# Fitting an antibody Fv to an Rha family transcriptional regulator

The target is an Rha family transcriptional regulator from Oxalobacteraceae.

Target sequence: MSKHLVEPGKVIELLGGNAKTAALCEVTPGAVSQWLHNGIPRTQLKYLRAVRPDVFGEAPAKRKRQRTPAPPP

Starting Fv, numbered sequentially along each chain: VH: QITLKESGPTLVKPTQTLTLTCTVSGFSVTDRFVHWIRQPPGKALEWLGVIKLLDFKLYNAAFMSRLTITKDNSKNQVVLTMNNMDPVDTATYYCARKNGSTGYFYYWGQGTLVTVSS VL: DIQMTQSPSSLSASVGDRVTITCKASQDIYKDLAWYQQKPGKAPKLLIYDASNRATGVPDRFSGSGYGTDFTFTISSLQPEDIATYFCQQSYDDPYTFGQGTKLEIK

Co-folded model of the target and the binder:
């Protein structure tokens, strides 16, 4: 799966909407609204993938493996 | 009442390791993220890093090779460690927390002076 | 990293003057900008968030505007207690970055 399959609106919906996403990321709801237009910042995506892998179709409980593999080159 | 307080002040010699502790009250370090920010004398603030949920760590790339941020949930503390200190690292170091409703640094410690000199 | 260029670096004004400080981002940060006041020996105090919103308890004479890359901070009528350094911060993406500051003096 490539990073290109991440739809900001779908991610925010699965996180529970603007207010919950804003609280989780410690940004304003206005910043989250801008992500719908402009995409989720790369560092926020890294964080969200780590704490809510279920939203990105990733296993929530990791065996002793490393974090989610990097996108292919 | 939300408060943050940095340990110190601290005098270190070049090449030594800096360790600063931020002790917080009025919230738990498990619930809110504590950031480290420094200010060299007369210069701009520099964001150093943060420890987030599940110990997710994000560091400013300029300091990443020598910076570690950890937390101690039982003591309600966040710890900054910076290796290989140099005189250019002389600054006031702050721990700070965002206000959830604004997403910006509303809560600041008083700051602690770290002096790096021979 | 997103660079924040602030101008002027210092200014001198009289009580009652309108003061304007600008901040320019090296890329689009939309409205994700804050303004802080810092008095000597003190931690920064948040004045403006999301470019134009006053933080709780901040007097009406302080305001901000802008979107994208160009932002303005205004004190409509300068007061003696406003002597400080003022600086912007982008909050769009990590690492958060700050303007170098504007030292404001009363003449």
């Amino acid at each position: 799966m490539s990073k290109h399959l991440v739809e900001p609106g779908k991610v925010i919906e699965l996180l529970g909407g603007n207010a919950k996403t804003a609280a989780l990321c410690e940004v304003t709801p206005g910043a989250v609204s801008q992500w719908l237009h402009n995409g989720i910042p790369r560092t926020q995506l890294k964080y969200l993938r780590a704490v809510r892998p279920d939203v990105f179709g990733e296993a929530p409980a990791k065996r002793k493996r490393q974090r989610t593999p990097a996108p292919p080159p | 009442q939300i408060t943050l307080k940095e340990s110190g002040p601290t005098l270190v010699k070049p090449t030594q390791t800096l360790t600063l502790t931020c002790t917080v009250s009025g919230f738990s370090v498990t619930d809110r993220f504590v950031h480290w920010i420094r200010q060299p004398p007369g210069k701009a603030l520099e964001w150093l890093g943060v420890i987030k949920l599940l110990d997710f760590k994000l560091y400013n790339a300029a300091f990443m090779s020598r910076l570690t941020i950890t937390k101690d949930n039982s003591k309600n503390q966040v710890v900054l460690t910076m290796n290989n200190m140099d005189p250019v690292d002389t600054a006031t170091y702050y721990c700070a927390r965002k206000n959830g409703s604004t997403g910006y640094f509303y809560y600041w410690g008083q700051g602690t002076l770290v002096t790096v000199s021979s | 990293d997103i660079q924040m260029t602030q101008s002027p670096s210092s200014l001198s004004a009289s009580v009652g003057d309108r003061v304007t400080i600008t901040c320019k981002a090296s890329q689009d940060i939309y409205k994700d900008l804050a303004w802080y006041q810092q008095k000597p020996g003190k931690a920064p105090k948040l004045l403006i968030y999301d470019a134009s919103n006053r933080a709780t308890g901040v007097p009406d004479r302080f305001s901000g505007s802008g979107y994208g890359t160009d932002f303005t901070f205004t004190i409509s009528s300068l007061q003696p207690e406003d002597i400080a350094t003022y600086f912007c911060q982008q909050s769009y993406d990590d690492p958060y970055t700050f303007g170098q500051g504007t030292k404001l003096e009363i003449k």

The structures here are modelled, so read every effect on binding as a prediction rather than a measurement.

## The VH loops

Does a mutant with VH L to F at position 54, F to D at 56 and G to M at 100, plus VL Y to H at 30, have better affinity than the starting sequence? No, its predicted affinity is far poorer, and it finds no reliable placement on the target. In the parent sequence, VH F56 lies against target K46, Y47 and A50, and VH L54 against target V51. A charged aspartate plausibly suits this largely nonpolar patch badly, but any of the four changes could be responsible.

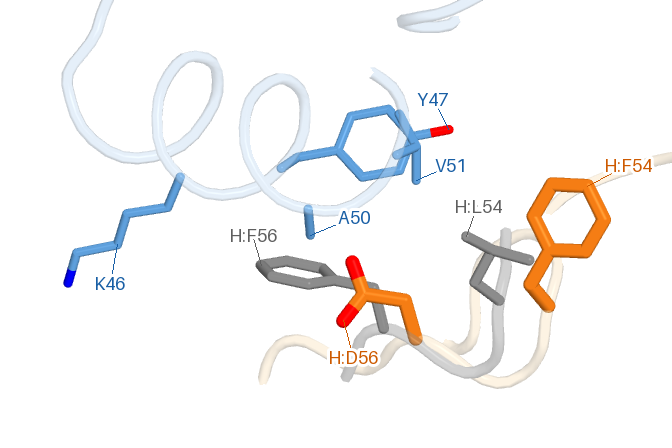
VH F to D at 56 and L to F at 54, overlaid on the parent pose, with old side chains gray, new ones orange, and target K46, Y47, A50 and V51 blue. In every panel, a dashed line is a polar contact in that particular model; some don't hold up in repeat predictions, and the text doesn't count them.

Is VH G to M at position 103 an improvement or a regression? An improvement in predicted binding, and it enters the parent sequence. Glycine only grazes target E26, V27 and T28, whereas methionine rests against all three and reaches A23, suggesting that its flexible side chain fills unused space. The pose also shifts. VH R32 meets target P71, VH K52 gains a hydrogen bond to the backbone of target C25, and VL D32 takes over from VL D50 in bonding to target T28.

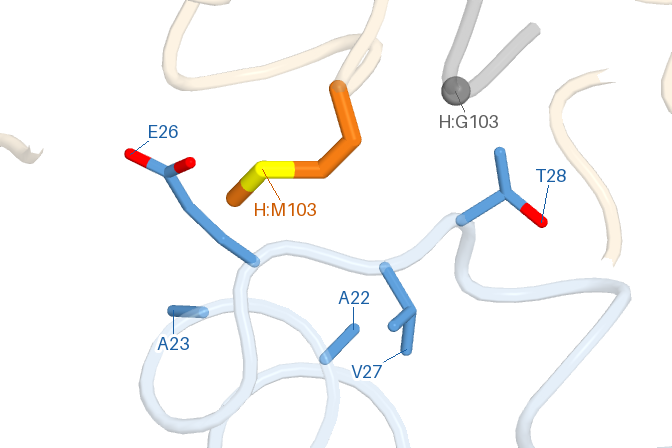
VH G to M at 103, beside target A23, E26, V27 and T28.

Rank VH D to E at position 31 against this new parent: which binds more strongly? Neither; they look equivalent in the prediction, and aspartate stays. Glutamate gives up contact with target P71 and merely brushes P69, while VH L54 picks up target R65 and VL D93 settles against target P41. These small exchanges may cancel out.

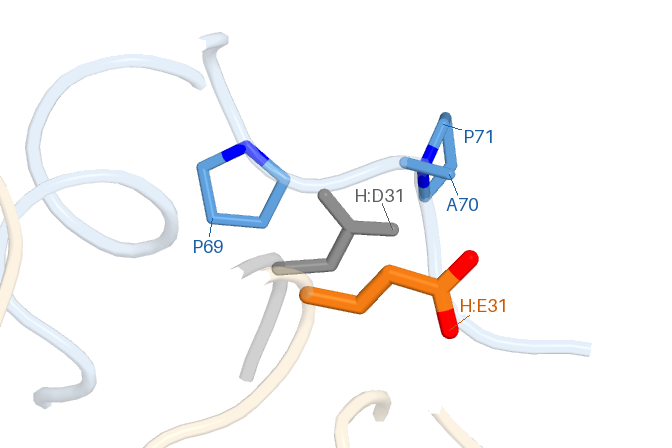
VH D to E at 31, near target P69, A70 and P71.

## The VL loops and CDR-H2

How does VL Y to L at position 30 look for binding? Poor; predicted binding deteriorates. Both side chains lie against target Q34, but leucine has no hydroxyl and loses the hydrogen bond to target N38. Bonds from VL Y92 to target N38 and from the VH F33 backbone to target E26 also vanish. Nonpolar contact alone seems insufficient here, and tyrosine remains.

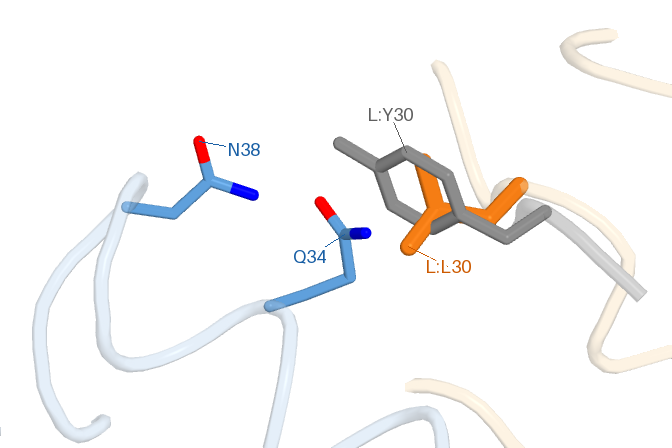
VL Y to L at 30, with target Q34 and N38.

What happens to the interaction with VH L to V at position 53, F to G at 56 and R to Y at 97, plus VL D to H at 32? It is predicted to loosen greatly, with no dependable pose. In the parent sequence, VH L53 and F56 both contact target Y47, VH R97 bonds to the backbone of target P73, and VL D32 bonds to target T28. Several regions are disturbed at once, so we cannot assign the loss to one.

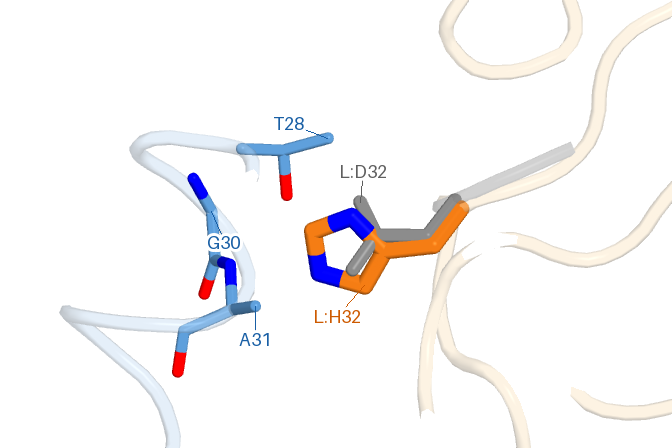
VL D to H at 32, overlaid on the parent pose beside target T28, G30 and A31.

How does the bound state respond to VH K to N at position 52, L to I at 54 and M to I at 103, plus VL Y to L at 96? It is strongly destabilised in the model, and no convincing complex emerges. Asparagine may be too short to bond to target C25 as lysine does, and branched isoleucine may not follow methionine's path along target A23 and E26 to T28. Neither idea is tested separately.

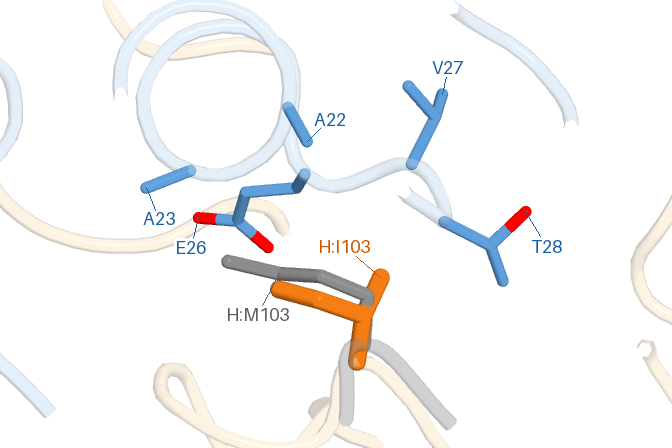
VH M to I at 103, with target A23, E26, V27 and T28.

Does VH L to V at position 54, alone, give better affinity than the parent sequence? No, far poorer predicted affinity, and the Fv's placement becomes uncertain. Leucine contacts target V51, and valine is one carbon shorter, but that contact hardly explains so large an effect. We learn only that valine fares badly in this particular background.

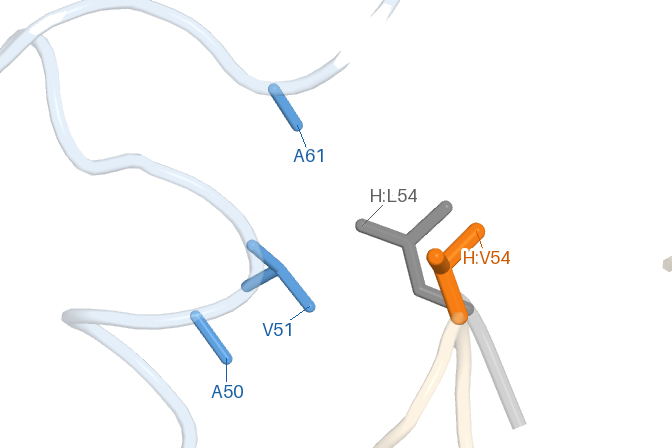
VH L to V at 54, overlaid on the parent pose near target A50, V51 and A61.

In terms of binding, is VL Y to P at position 96 a step forward or back? Neither; it is predicted to perform on par, and is not kept. Tyrosine only skims target E26 and V27, so little direct contact is lost when proline makes none that lasts. Elsewhere, some hydrogen bonds disappear, including that from VL Y30 to target N38, while VH L53 gains contact with target L24 and V51, perhaps compensating.

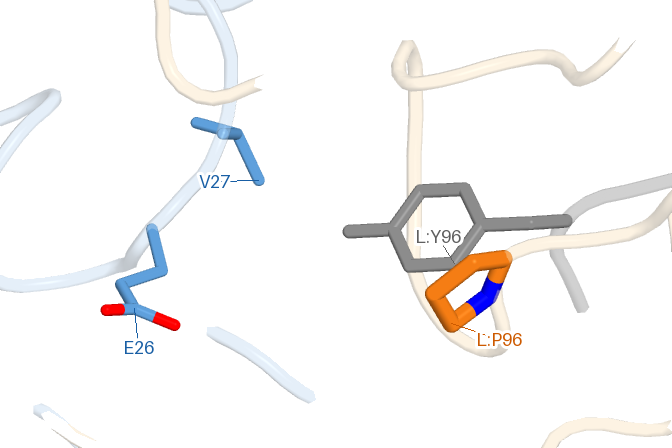
VL Y to P at 96, near target E26 and V27.

## The target's proline-rich tail

Which binds more strongly, the parent sequence or a mutant with VH G to A at position 26, D to T at 31 and R to Y at 32, plus VL Y to F at 30? The parent, by prediction. Its VH D31 and R32 meet target P71, whereas none of the new VH residues holds a lasting contact. VL F30 keeps target Q34 but, like leucine, cannot hydrogen-bond to target N38. Either loss could contribute.

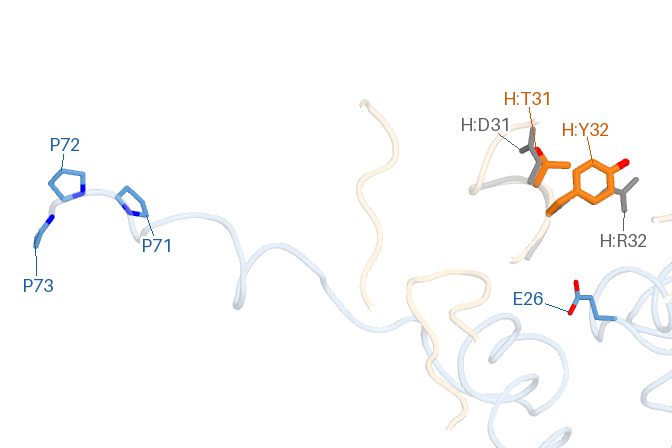
VH R to Y at 32 and D to T at 31, with target E26, P71, P72 and P73.

How does VH R to V at position 97 look? Unfavourable; computed binding weakens. Arginine donates a hydrogen bond to the backbone of target P73, the last residue of the chain, and short, nonpolar valine cannot replace it. VH R32 also loses its packing against target P71, and VH F33 its backbone bond to target E26, so the arginine may help organise contacts beyond its own.

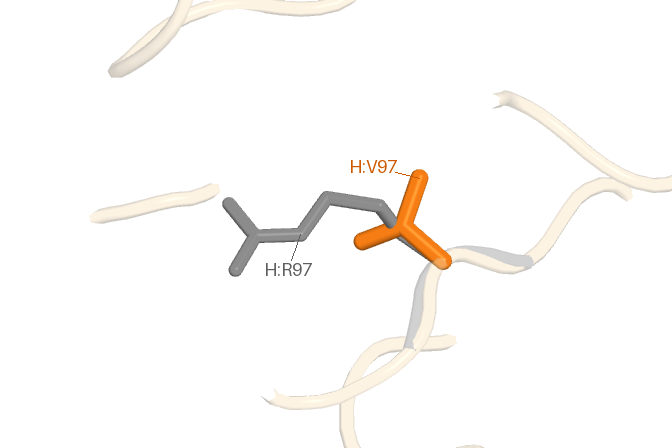
VH R to V at 97, with the parent overlaid on the mutant's pose and no target residue near enough to draw.

What do VH L to F at position 54, L to W at 58 and Y to N at 104, plus VL D to E at 93, do to the interaction? They loosen it sharply in the prediction. The larger rings do reach further: VH F54 adds target A50 and Q66, and VH W58 adds target Y47. But VH N104 scarcely reaches target T28, where tyrosine rests, and hydrogen bonds to target E26 and T43 are lost elsewhere. Extra contact in one place need not improve the whole.

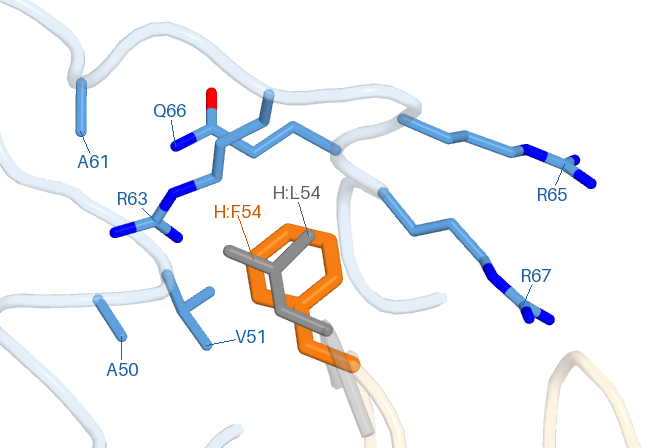
VH L to F at 54, among target residues including A50, V51 and Q66.

How would you characterise the impact of VH Y to H at position 107 on the bound state? The modelled complex is destabilised. Tyrosine lies against target P73 and hydrogen-bonds to its backbone; histidine does neither, and the packing of VH R32 against target P71 goes too. Aromatic rings often pair well with proline, and the smaller histidine probably lacks the reach.

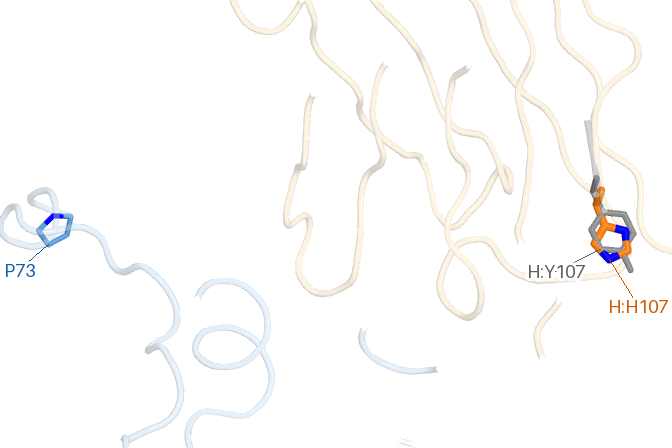
VH Y to H at 107, beside target P73.

## Around target T28 and Y47

Does VH K to Y at position 52 raise affinity above that of the parent sequence? No, expected affinity falls steeply, and the model settles on no trustworthy arrangement. Lysine does two jobs, lying against target Y47 and bonding to the backbone of target C25. A rigid aromatic ring may be unable to do both in the space that a slender, flexible chain occupies.

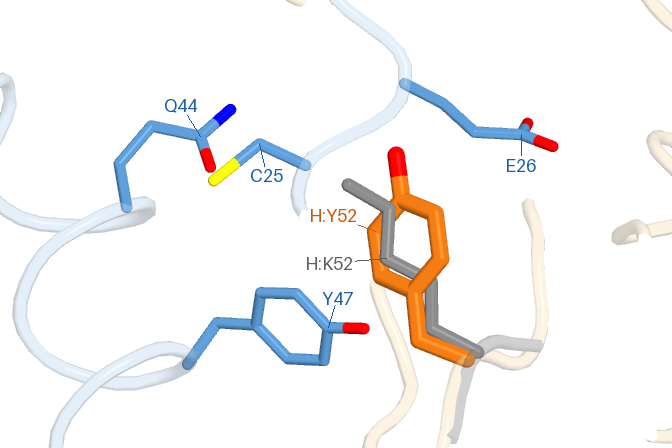
VH K to Y at 52, with target C25, E26, Q44 and Y47.

Is VL D to E at position 32 an improvement or a regression? A predicted improvement, and it joins VH M103 in the parent sequence. Both acids hydrogen-bond to target T28, but glutamate lies against target G30 where aspartate lies against T28. The extra methylene may allow a more comfortable geometry for the bond, though the contacts differ too little to be sure.

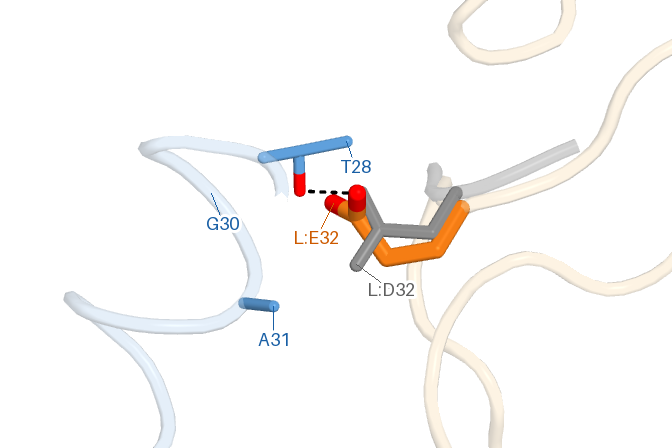
VL D to E at 32, beside target T28, G30 and A31.

Now rank VH T to A at position 30, D to E at 31, L to V at 54 and L to N at 58 against the parent sequence: which is the stronger binder? The mutant appears stronger in the model, and all four changes are carried forward. VH V54 contacts target A50 and V51 in place of leucine's V51 and K64. VH A30 makes no persistent contact, and VH E31 and N58 only brush the target. VH F33 gains target C25, while the bonds from VH K52 to target C25 and VH Y107 to target P73 disappear.

Recall that valine alone at VH 54 is far worse in the earlier parent, and glutamate alone at VH 31 is neutral. Context evidently matters, whether the companion changes or VL E32, and the contacts do not reveal how.

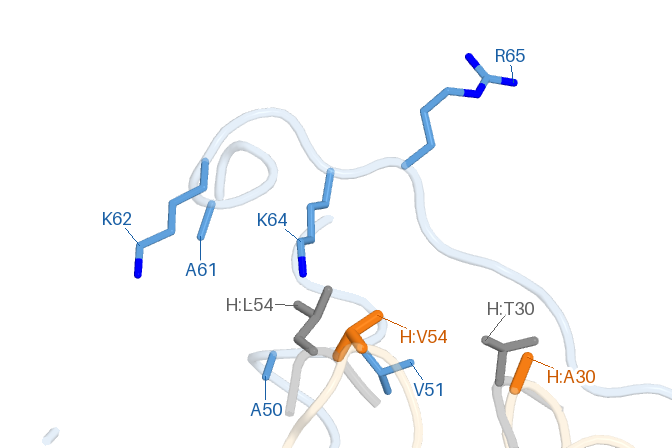
VH L to V at 54 and T to A at 30, with target residues including A50, V51 and K64.

How does VH F to L at position 105 look for binding? Unremarkable, with predicted binding about unchanged, so phenylalanine stays. Neither residue keeps in contact with the target, and both are hydrophobic, so leucine may serve much the same role within the Fv.

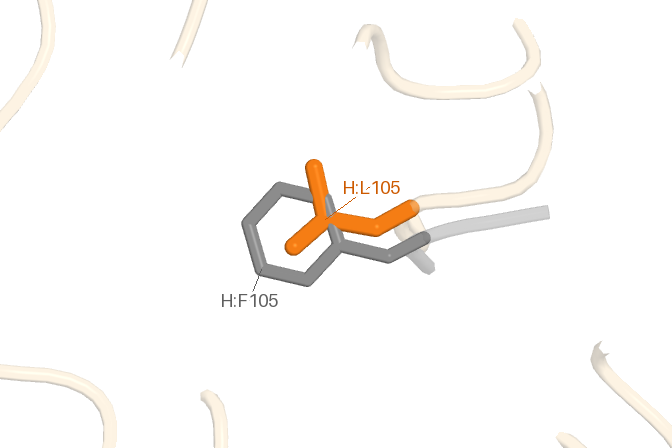
VH F to L at 105, with no target residue close enough to show.

What becomes of the interaction with VH F to N at position 33, L to W at 53, K to T at 98 and M to Q at 103? It is predicted to become far looser, with no credible pose. In the parent sequence, VH F33, K98 and M103 converge on target E26, and VH F33 and L53 contact target Y47. Smaller or more polar residues probably erode the first cluster and tryptophan may crowd the second, but their effects cannot be separated.

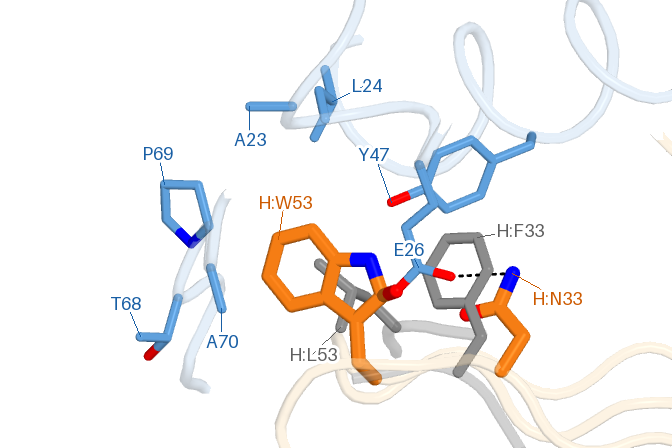
VH L to W at 53 and F to N at 33, near target residues including L24, E26 and Y47.

How is the bound state affected by VH V to L at position 54, F to M at 56, S to N at 101 and T to Q at 102? It is destabilised, by prediction, and the parent sequence stands. VH L54 keeps target V51 but loses A50. VH M56 meets the same target residues as phenylalanine, though perhaps less snugly than a flat ring, and VH 101 and 102 remain at the fringe. No single cause stands out.

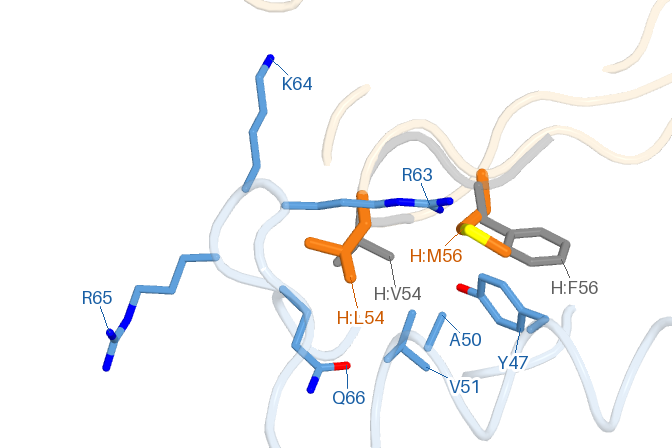
VH V to L at 54 and F to M at 56, with target residues including Y47, A50 and V51.

## The whole interface

The best design carries VH T to A at position 30, D to E at 31, L to V at 54, L to N at 58 and G to M at 103, with VL D to E at 32. It is predicted to bind far better than the starting Fv, and its interface is modelled with confidence.

Its sequence: VH: QITLKESGPTLVKPTQTLTLTCTVSGFSVAERFVHWIRQPPGKALEWLGVIKLVDFKNYNAAFMSRLTITKDNSKNQVVLTMNNMDPVDTATYYCARKNGSTMYFYYWGQGTLVTVSS VL: DIQMTQSPSSLSASVGDRVTITCKASQDIYKELAWYQQKPGKAPKLLIYDASNRATGVPDRFSGSGYGTDFTFTISSLQPEDIATYFCQQSYDDPYTFGQGTKLEIK

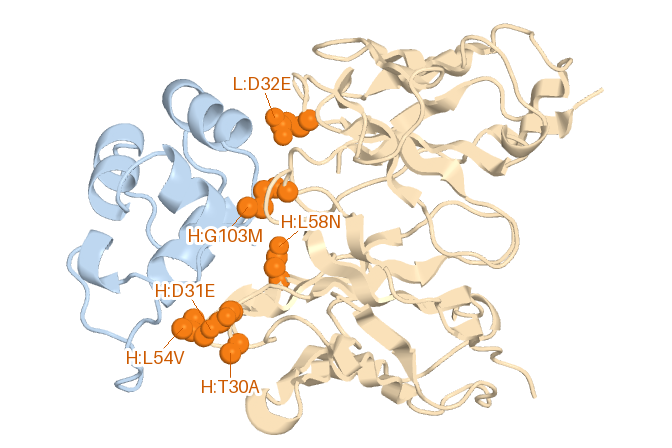
The whole final complex, with the target pale blue, the Fv pale orange and side chains that differ from the start as orange spheres.

So what does this target want from a binder? Along target A23 to T28, the predictions favour close packing combined with polar partners. Methionine at VH 103 and glutamate at VL 32 have the clearest support, each helping as a single change. Around target E26, VH R32 forms a salt bridge while VH F33 and K98 supply packing and hydrogen bonds, and the ring of VH Y104 rests against target T28.

On the target helix bearing Y47, A50 and V51, they favour nonpolar cover from VH F33, L53 and F56, with lysine rather than tyrosine at VH 52. Whether leucine or valine suits VH 54 depends on the surrounding sequence. At VL 30 they favour tyrosine, which can hydrogen-bond to target N38. VH R97 and Y107 also beat their tested replacements, although their bonds to the target's tail are not among the final design's main contacts.

The predictions argue against removing these polar groups, against replacing several central contacts at once, and against assuming that a bigger side chain is better because it touches more of the target.